# Editing a nanobody against RsfS

The target is the ribosomal silencing factor RsfS from Cyanobacteriota. The site spans strands, helices and nearby loops, and mixes hydrophobic side chains with charged ones.

Target sequence: MLDQTQIQYTTNSPSTVGTSPDETRPLALTIAQAAEDRKGDNIVLLRVSEVCYLADYFVIVTGFSNVQVRAISAEIADQVEEQWQRLPLRVEGQSDASWVVMDYGDVIVHILKPQEREFYNLEAFWGHAERINFSTAPRG

Starting nanobody: QLQLVESGGGLVQAGGSMRLSCAASGSISGYPMGWHRQAPGKQRELVAAINDGNTYYDDSVKGRFTISRDNTKNTVYLQMNSLKVEDTAVYYCARASPVMPAYNYWGQGTQVTVSS

Modelled complex:
Amino acid sequence: MLDQTQIQYTTNSPSTVGTSPDETRPLALTIAQAAEDRKGDNIVLLRVSEVCYLADYFVIVTGFSNVQVRAISAEIADQVEEQWQRLPLRVEGQSDASWVVMDYGDVIVHILKPQEREFYNLEAFWGHAERINFSTAPRG
Amino acid sequence: QLQLVESGGGLVQAGGSMRLSCAASGSISGYPMGWHRQAPGKQRELVAAINDGNTYYDDSVKGRFTISRDNTKNTVYLQMNSLKVEDTAVYYCARASPVMPAYNYWGQGTQVTVSS
């Protein structure tokens, strides 16, 4: 269980499991935590539901090597399956691992190396989306 | 629905120059655009890409090739200088999605042949 400083957006809502519109944000936060558990860097959540028909949320995270990008992807898949009983619908970019996309339908995860993150600049392209801060305790 | 049409290819002597153009049937503003090439028997490879003001070049062409675009004409260019025989390939223009690591719209390709 994450403490309140690590899950900013679930403190005032009942915990729910279901198909309600609110279930997407807790899933995005689970993904962000899993990425952070594997030392993912600069984790950003974008609520894209009003500007993108493909998903409700993007989770964007940096991995510094092909190996770390794959490890982050695997950890996300493991935690989401464990906590949500969901598998990604599609995963793209695994072989090169410079930019991996995990498509859960309502949430799309972007795991990029620093050079690719700067070049593709997803945050600027989706600059009209609400940015949701992900805060974590310092690692000991 | 987006259509990309390459032009400007042909035969050129080594050391020469050539400019490729890629006309898009719709807006390319805000999308990453790339030039790829495929030599016979080889895998298609990204040669150059442009997104907003950022550019990328493969090491084999850096300093010799320049990618640019004109958003008002929905056109992407590849200026190729100091051409080498190894640059011989079919060159493809493509547009990437900002959602997935794939180019999802491709042109038909234009042949570039560099003779020694």
């Amino acid at each position: 269980m994450l403490d309140q400083t690590q899950i900013q957006y679930t403190t005032n809502s009942p915990s729910t499991v279901g198909t309600s519109p609110d279930e997407t944000r807790p899933l995005a936060l689970t993904i962000a935590q899993a990425a952070e558990d594997r030392k993912g860097d600069n984790i950003v959540l974008l609520r894209v539901s009003e500007v993108c028909y493909l998903a409700d949320y993007f989770v964007i995270v940096t991995g510094f090597s092909n190996v770390q990008v794959r490890a982050i992807s695997a950890e996300i898949a493991d935690q989401v399956e464990e906590q949500w009983q969901r598998l990604p619908l599609r995963v793209e970019g695994q072989s090169d691992a410079s930019w991996v996309v995990m498509d859960y339908g309502d949430v799309i995860v972007h795991i990029l190396k620093p050079q690719e993150r700067e070049f593709y600049n997803l945050e600027a392209f989706w600059g009209h989306a609400e940015r949701i801060n992900f805060s974590t305790a310092p690692r000991g | 629905q987006l259509q990309l049409v390459e032009s400007g290819g042909g035969l050129v002597q080594a050391g020469g120059s050539m400019r490729l153009s890629c006309a898009a049937s719709g807006s390319i503003s805000g999308y990453p655009m790339g030039w790829h090439r495929q030599a016979p028997g080889k895998q298609r490879e990204l040669v150059a890409a442009i997104n907003d003001g950022n550019t990328y070049y493969d090491d084999s062409v850096k300093g010799r090739f320049t990618i640019s675009r004109d958003n008002t004409k929905n056109t992407v260019y590849l200026q190729m200088n100091s051409l080498k025989v190894e640059d011989t390939a079919v060159y493809y223009c493509a547009r990437a999605s900002p959602v997935m690591p794939a180019y999802n719209y491709w042109g038909q390709g234009t042949q570039v042949t560099v003779s020694s």

Residues are numbered sequentially along each chain, not by an antibody scheme. All structures and binding changes here are computational predictions rather than observations. Each mutant is compared with the reference, the best design so far.

## Ala96Ile

Q: What happens when a small CDR3 residue grows?

A: With Ala96Ile, predicted binding is much stronger, and this mutant becomes the reference. Alanine has no consistent partner, whereas isoleucine reaches the target's Trp99 and Tyr120, plausibly burying their aromatic surfaces. The pose also shifts: binder Tyr56 gains a hydrogen bond to target Glu116, and the binder's Val99 backbone gains one to target His110.

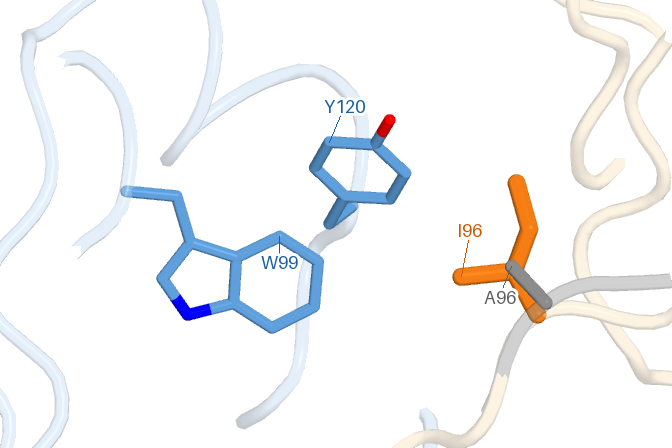
Ala96Ile, with the old side chain in gray, the new in orange, and target Trp99 and Tyr120 in blue. Dashes in these pictures mark polar contacts in a single prediction; the text follows the consensus of the predictions, so the two can differ.

## Pro32Val

Q: How does valine compare with proline in CDR1?

A: Pro32Val brings a predicted gain and is carried forward. Proline touches only the target's Tyr120, while valine also meets Phe119. Covering both neighboring rings probably makes better use of this hydrophobic patch.

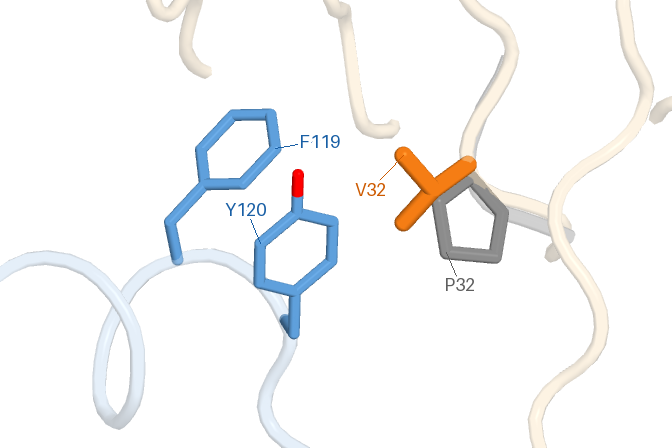
Pro32Val beside target Phe119 and Tyr120.

## Val99Phe

Q: What does an aromatic ring do at CDR3 position 99?

A: Val99Phe sends computed binding sharply down, so valine stays. Valine nestles against the target's Leu54, Phe58 and Trp126. Phenylalanine adds target Cys52, Ala55 and Ile108 but gives up Trp126, and binder Tyr56 loses hold of target Glu116. Touching more residues need not mean fitting better.

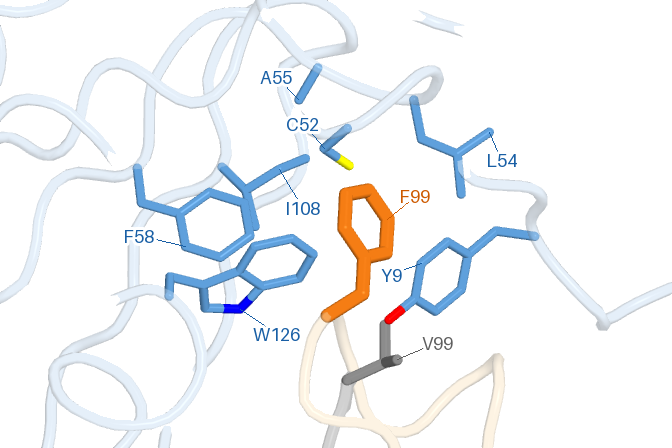
Val99Phe among target Cys52, Leu54, Phe58, Ile108 and Trp126.

## Met100Ser

Q: What if the next residue becomes small and polar?

A: Met100Ser is computed to be favorable and joins the reference. Methionine lies against the target's Arg90, Val101 and Asp103; serine only grazes Glu92 and Val101. Binder Pro101 also regains contact with target Trp99. A short side chain may let the loop settle more easily against this largely charged surface.

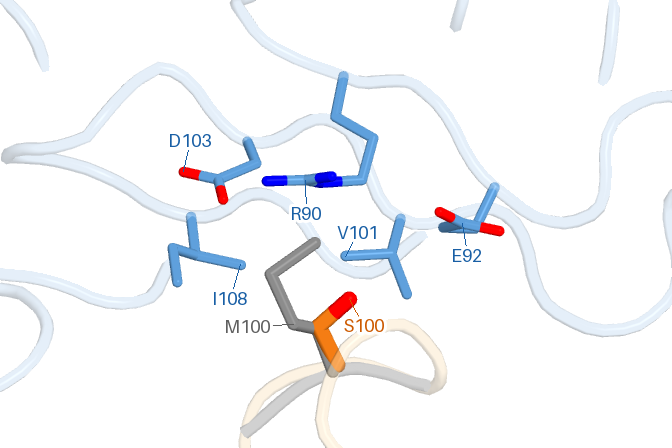
Met100Ser near target Arg90, Glu92, Val101 and Asp103.

## Ile96Met

Q: How does an unbranched hydrophobic chain fare at position 96?

A: Ile96Met gives a large predicted loss and is dropped. Methionine keeps the target's Tyr120 but misses Trp99, which also loses contact with binder Pro101. Isoleucine's stiffer, branched shape seems to matter beyond hydrophobicity alone.

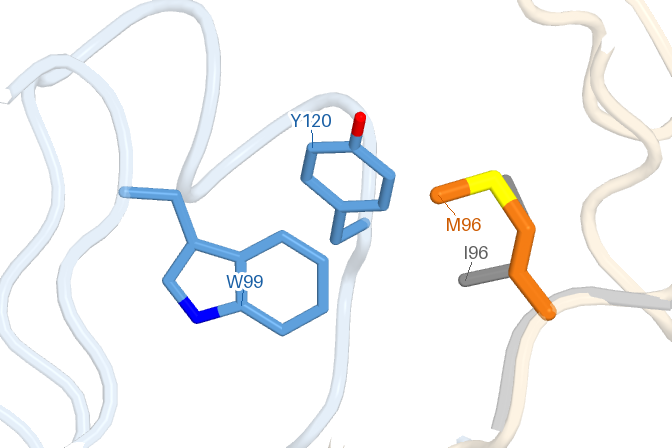
Ile96Met with target Trp99 and Tyr120.

## Val99His

Q: What about a polar ring at position 99?

A: Predicted binding is much weaker with Val99His, and the reference stands. Histidine retains the target's Leu54 and Trp126 and the backbone bond to His110, but trades Phe58 for Cys52. A flat, polar ring probably suits this hydrophobic pocket poorly.

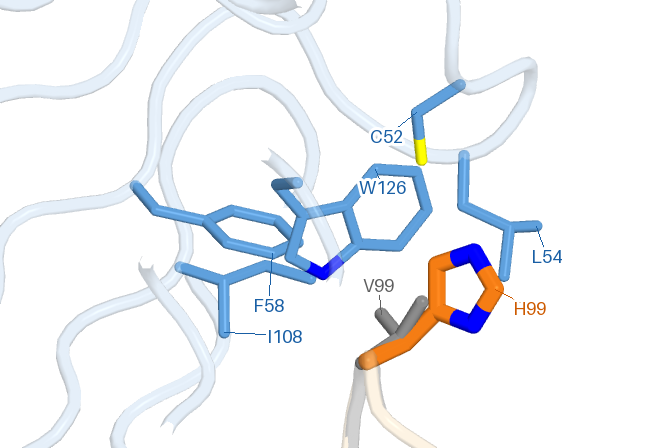
Val99His among target Cys52, Leu54, Phe58 and Trp126.

## Tyr31Trp

Q: Does a larger aromatic side chain in CDR1 matter?

A: Tyr31Trp leaves computed binding about level, so tyrosine remains. Both rings rest on the target's Phe125. Tryptophan also reaches target Gln6 and Ile7, while binder Pro101 slips off target Trp99; these changes may offset each other.

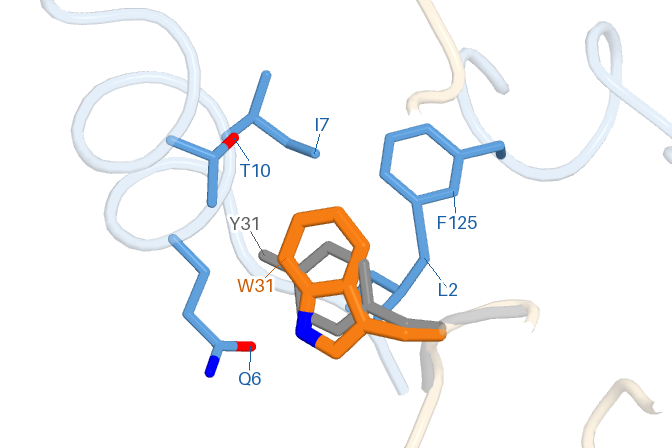
Tyr31Trp near target Gln6, Ile7 and Phe125, with the old binder overlaid on the new pose.

## Val99Tyr

Q: And if the ring at position 99 carries a hydroxyl?

A: Val99Tyr is computed to be strongly unfavorable and is not kept. Tyrosine makes phenylalanine's contacts plus a hydrogen bond to the target's Leu54 backbone, and it too loses target Trp126. The added bond apparently cannot make up for the ring's shape.

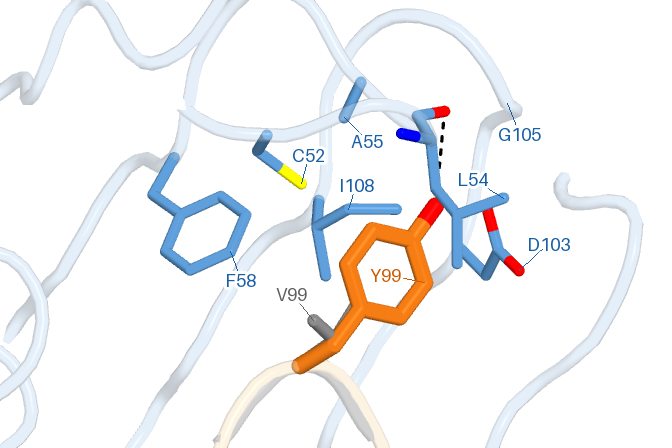
Val99Tyr among target Cys52, Leu54, Ala55, Phe58 and Ile108.

## Tyr103Arg

Q: What does a positive charge do at CDR3 position 103?

A: Computed binding goes far down with Tyr103Arg, so tyrosine stays. Arginine still touches the target's Leu54 and adds a salt bridge to target Asp103, while binder Pro101 loses target Glu92. Perhaps the bridge fails to repay the cost of stripping water from the charges and removing the ring.

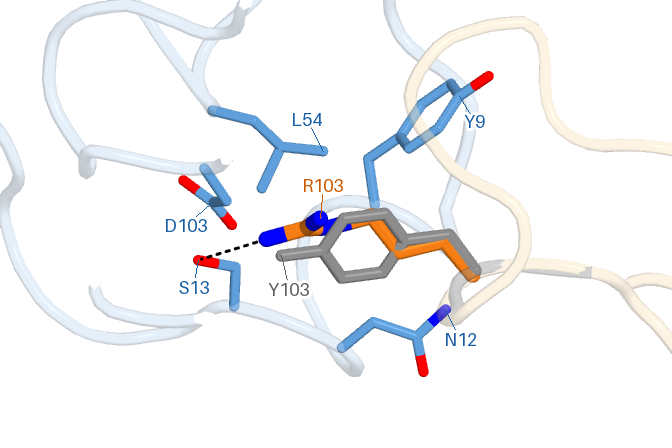
Tyr103Arg near target Leu54 and Asp103, with the old binder overlaid on the new pose.

## Ser100Glu

Q: How does a negative charge fare at position 100?

A: Ser100Glu brings a predicted loss, and serine is retained. Where serine makes little contact, glutamate forms a salt bridge with the target's Arg90 but sits close to its Glu92 and Asp103, whose repulsion may outweigh that attraction. Binder Ile96 and Pro101 also lose some aromatic packing.

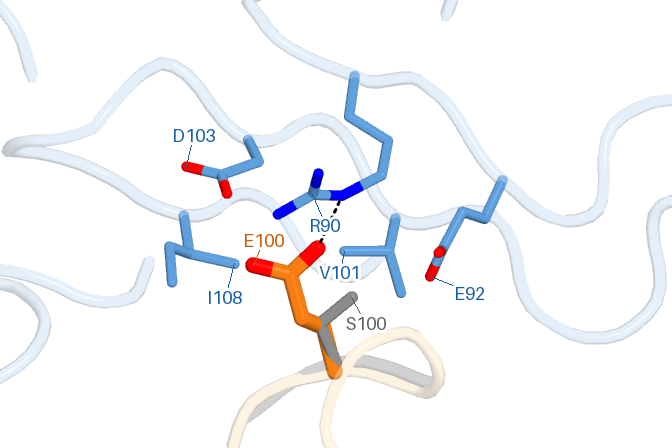
Ser100Glu near target Arg90, Glu92 and Asp103.

## Val99Pro

Q: What follows from constraining the backbone at position 99?

A: Val99Pro makes predicted binding far weaker and is set aside. No reliable pose emerges, so its contacts cannot be read. Proline restricts loop geometry and lacks a backbone NH, either of which could disturb the hydrogen bond valine makes to target His110.

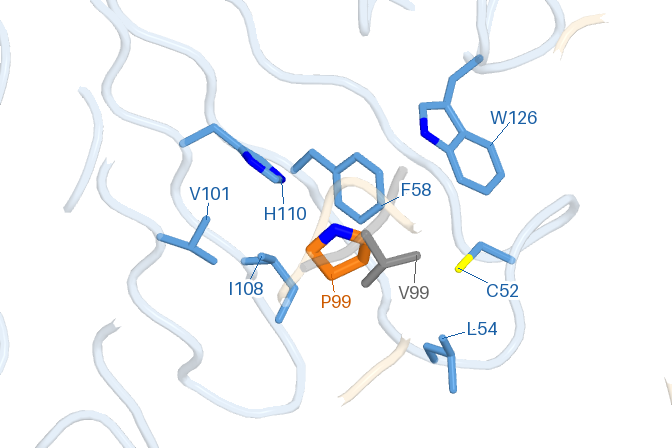
Val99Pro with target Leu54, Phe58, His110 and Trp126.

## Asn54Asp

Q: What if a CDR2 amide becomes an acid?

A: Asn54Asp produces a large predicted loss, leaving the reference unchanged. Asparagine lies against the target's Phe119, but the mutant cannot be placed with confidence. Since the two residues are similar in size, a charge beside that nonpolar ring is a possible cause.

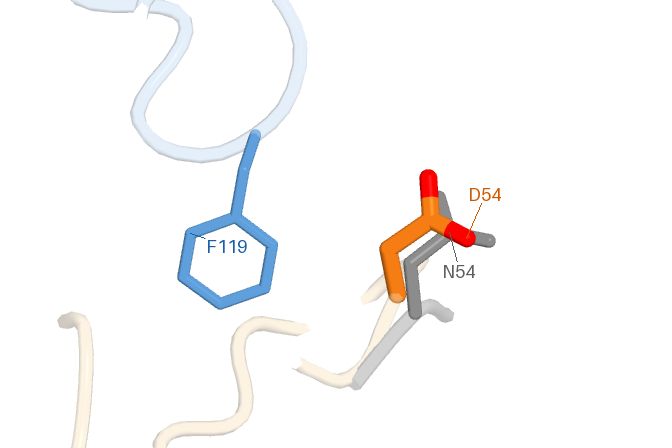
Asn54Asp beside target Phe119, with the mutant overlaid on the earlier design's pose.

## Tyr103Pro

Q: How does proline behave at position 103?

A: Tyr103Pro is computed to be highly unfavorable and is dropped. Contact with the target's Leu54 disappears and the pose shifts. Although binder Ser100 gains a hydrogen bond to target Glu92, binder Ile96 leaves target Trp99 and the backbone bond to target His110 breaks. Proline may be reshaping CDR3.

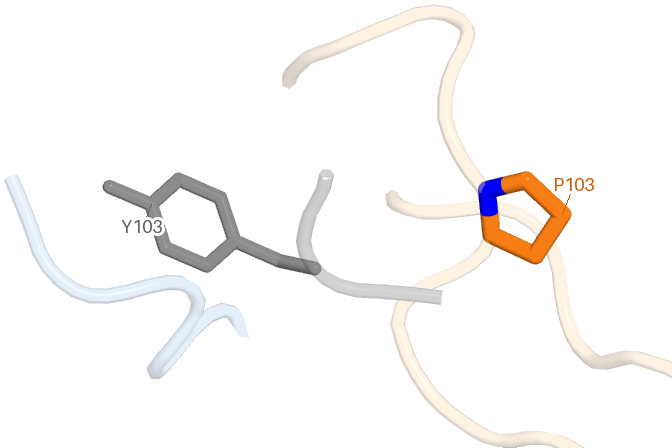
Tyr103Pro, with the old binder overlaid on the new pose and no target residue near enough to draw.

## Asn51Thr

Q: What comes of exchanging neutral polar residues in CDR2?

A: With Asn51Thr, computed binding goes steeply down, so asparagine stays. It both touches the target's Phe119 and hydrogen-bonds to that residue's backbone. The shorter threonine may not reach, though the mutant has no dependable pose to confirm this.

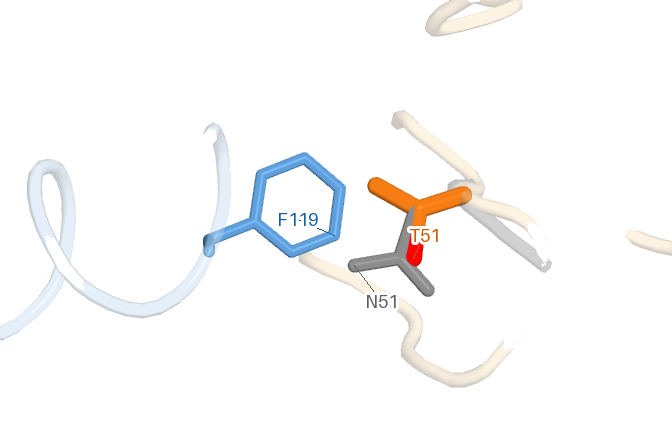
Asn51Thr beside target Phe119, with the mutant overlaid on the earlier design's pose.

## Pro98Trp

Q: What happens when tryptophan replaces a CDR3 proline?

A: Predicted binding is far weaker for Pro98Trp, which is not kept. Proline fits against the target's Phe125 and Trp126, with a backbone hydrogen bond to the latter. The mutant's pose is uncertain; added bulk or lost rigidity could be responsible.

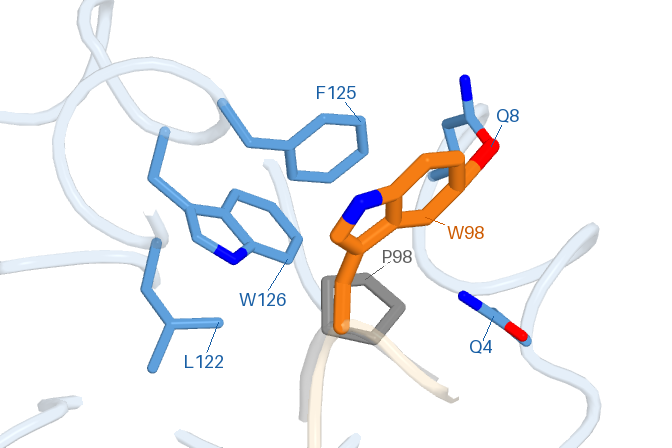
Pro98Trp near target Leu122, Phe125 and Trp126.

## Val99Ile

Q: What difference does one more carbon make at position 99?

A: Val99Ile leaves predicted binding essentially unchanged, and valine remains. Isoleucine preserves all of valine's contacts and adds the target's Cys52. Unlike the rings, both residues touch target Phe58 and Trp126 together, suggesting that the pocket prefers a branched aliphatic shape.

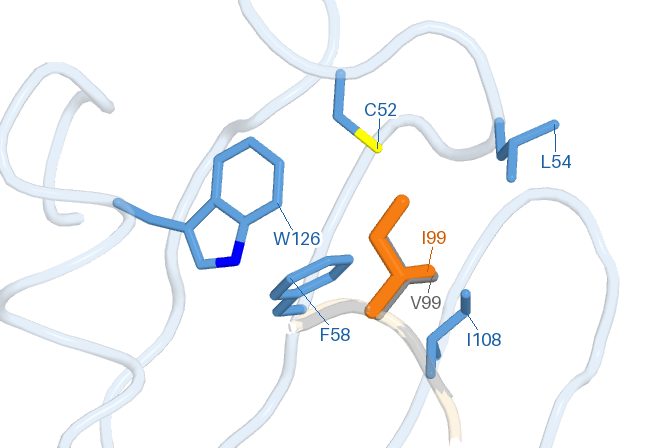
Val99Ile among target Cys52, Leu54, Phe58 and Trp126.

## Ile96Tyr

Q: How does an aromatic residue fare at position 96?

A: Ile96Tyr causes a large predicted loss, so isoleucine stays. Like methionine, tyrosine holds the target's Tyr120 without Trp99. The pose shifts and binder Pro101 leaves target Glu92, perhaps to make room for the ring.

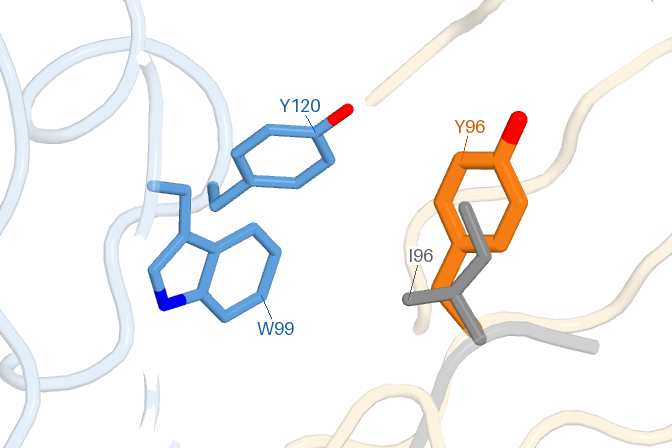
Ile96Tyr with target Trp99 and Tyr120.

## Ala102Arg

Q: What does a long, basic side chain do at CDR3 position 102?

A: Ala102Arg is computed to be unfavorable, and the reference stands. Alanine sits against the target's Arg90 and Glu92. Arginine keeps only Arg90, bringing like charges together in a probably repulsive pairing, and binder Pro101 loses target Trp99.

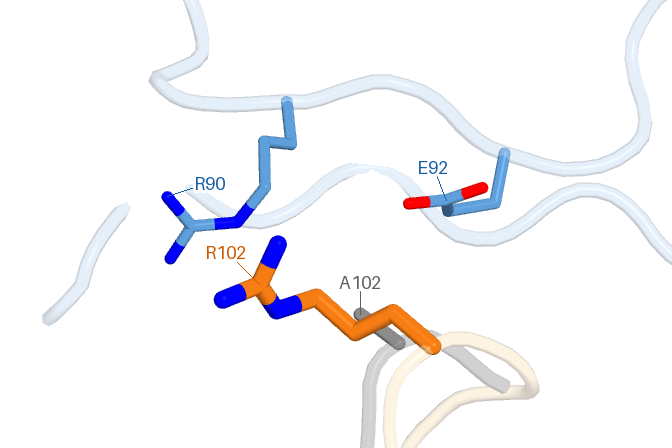
Ala102Arg beside target Arg90 and Glu92.

## Ala96Ile, Pro32Val and Met100Ser together

The best design carries these three edits, and its predicted binding is much stronger than that of the start.

Final nanobody: QLQLVESGGGLVQAGGSMRLSCAASGSISGYVMGWHRQAPGKQRELVAAINDGNTYYDDSVKGRFTISRDNTKNTVYLQMNSLKVEDTAVYYCARISPVSPAYNYWGQGTQVTVSS

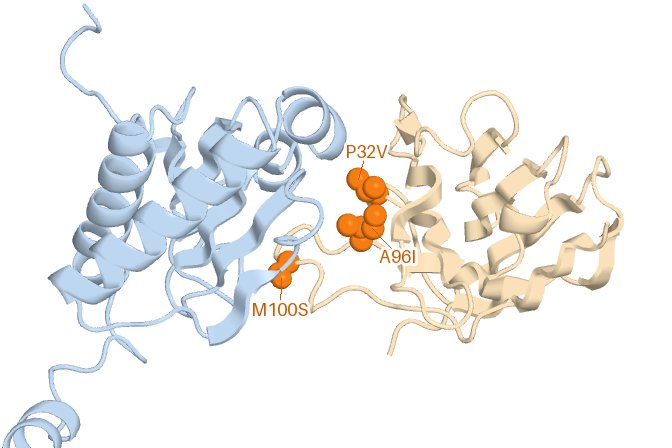
The final complex, with the target pale blue, the binder pale orange and the side chains that differ from the start as orange spheres.

## What RsfS wants from a binder

The predictions favor compact, branched hydrophobic side chains against the target's aromatic residues. Binder Ile96 spans target Trp99 and Tyr120, binder Val32 covers target Phe119 and Tyr120, and valine or isoleucine at binder position 99 fits among target Leu54, Phe58 and Trp126 while its backbone bonds to His110.

They also favor keeping the binder's Asn51 and Asn54 beside target Phe119, its Pro98 against target Phe125 and Trp126, and its Tyr103 on target Leu54. Binder position 31 accepts tyrosine or tryptophan. Opposite the target's Arg90, Glu92 and Asp103, the small, neutral Ser100 and Ala102 of the binder fare best among those tried.

The predictions argue against rings at binder positions 96 and 99, methionine at 96 or 100, new prolines at 99 or 103, and the charges tried at 54, 100, 102 and 103, even where a salt bridge forms.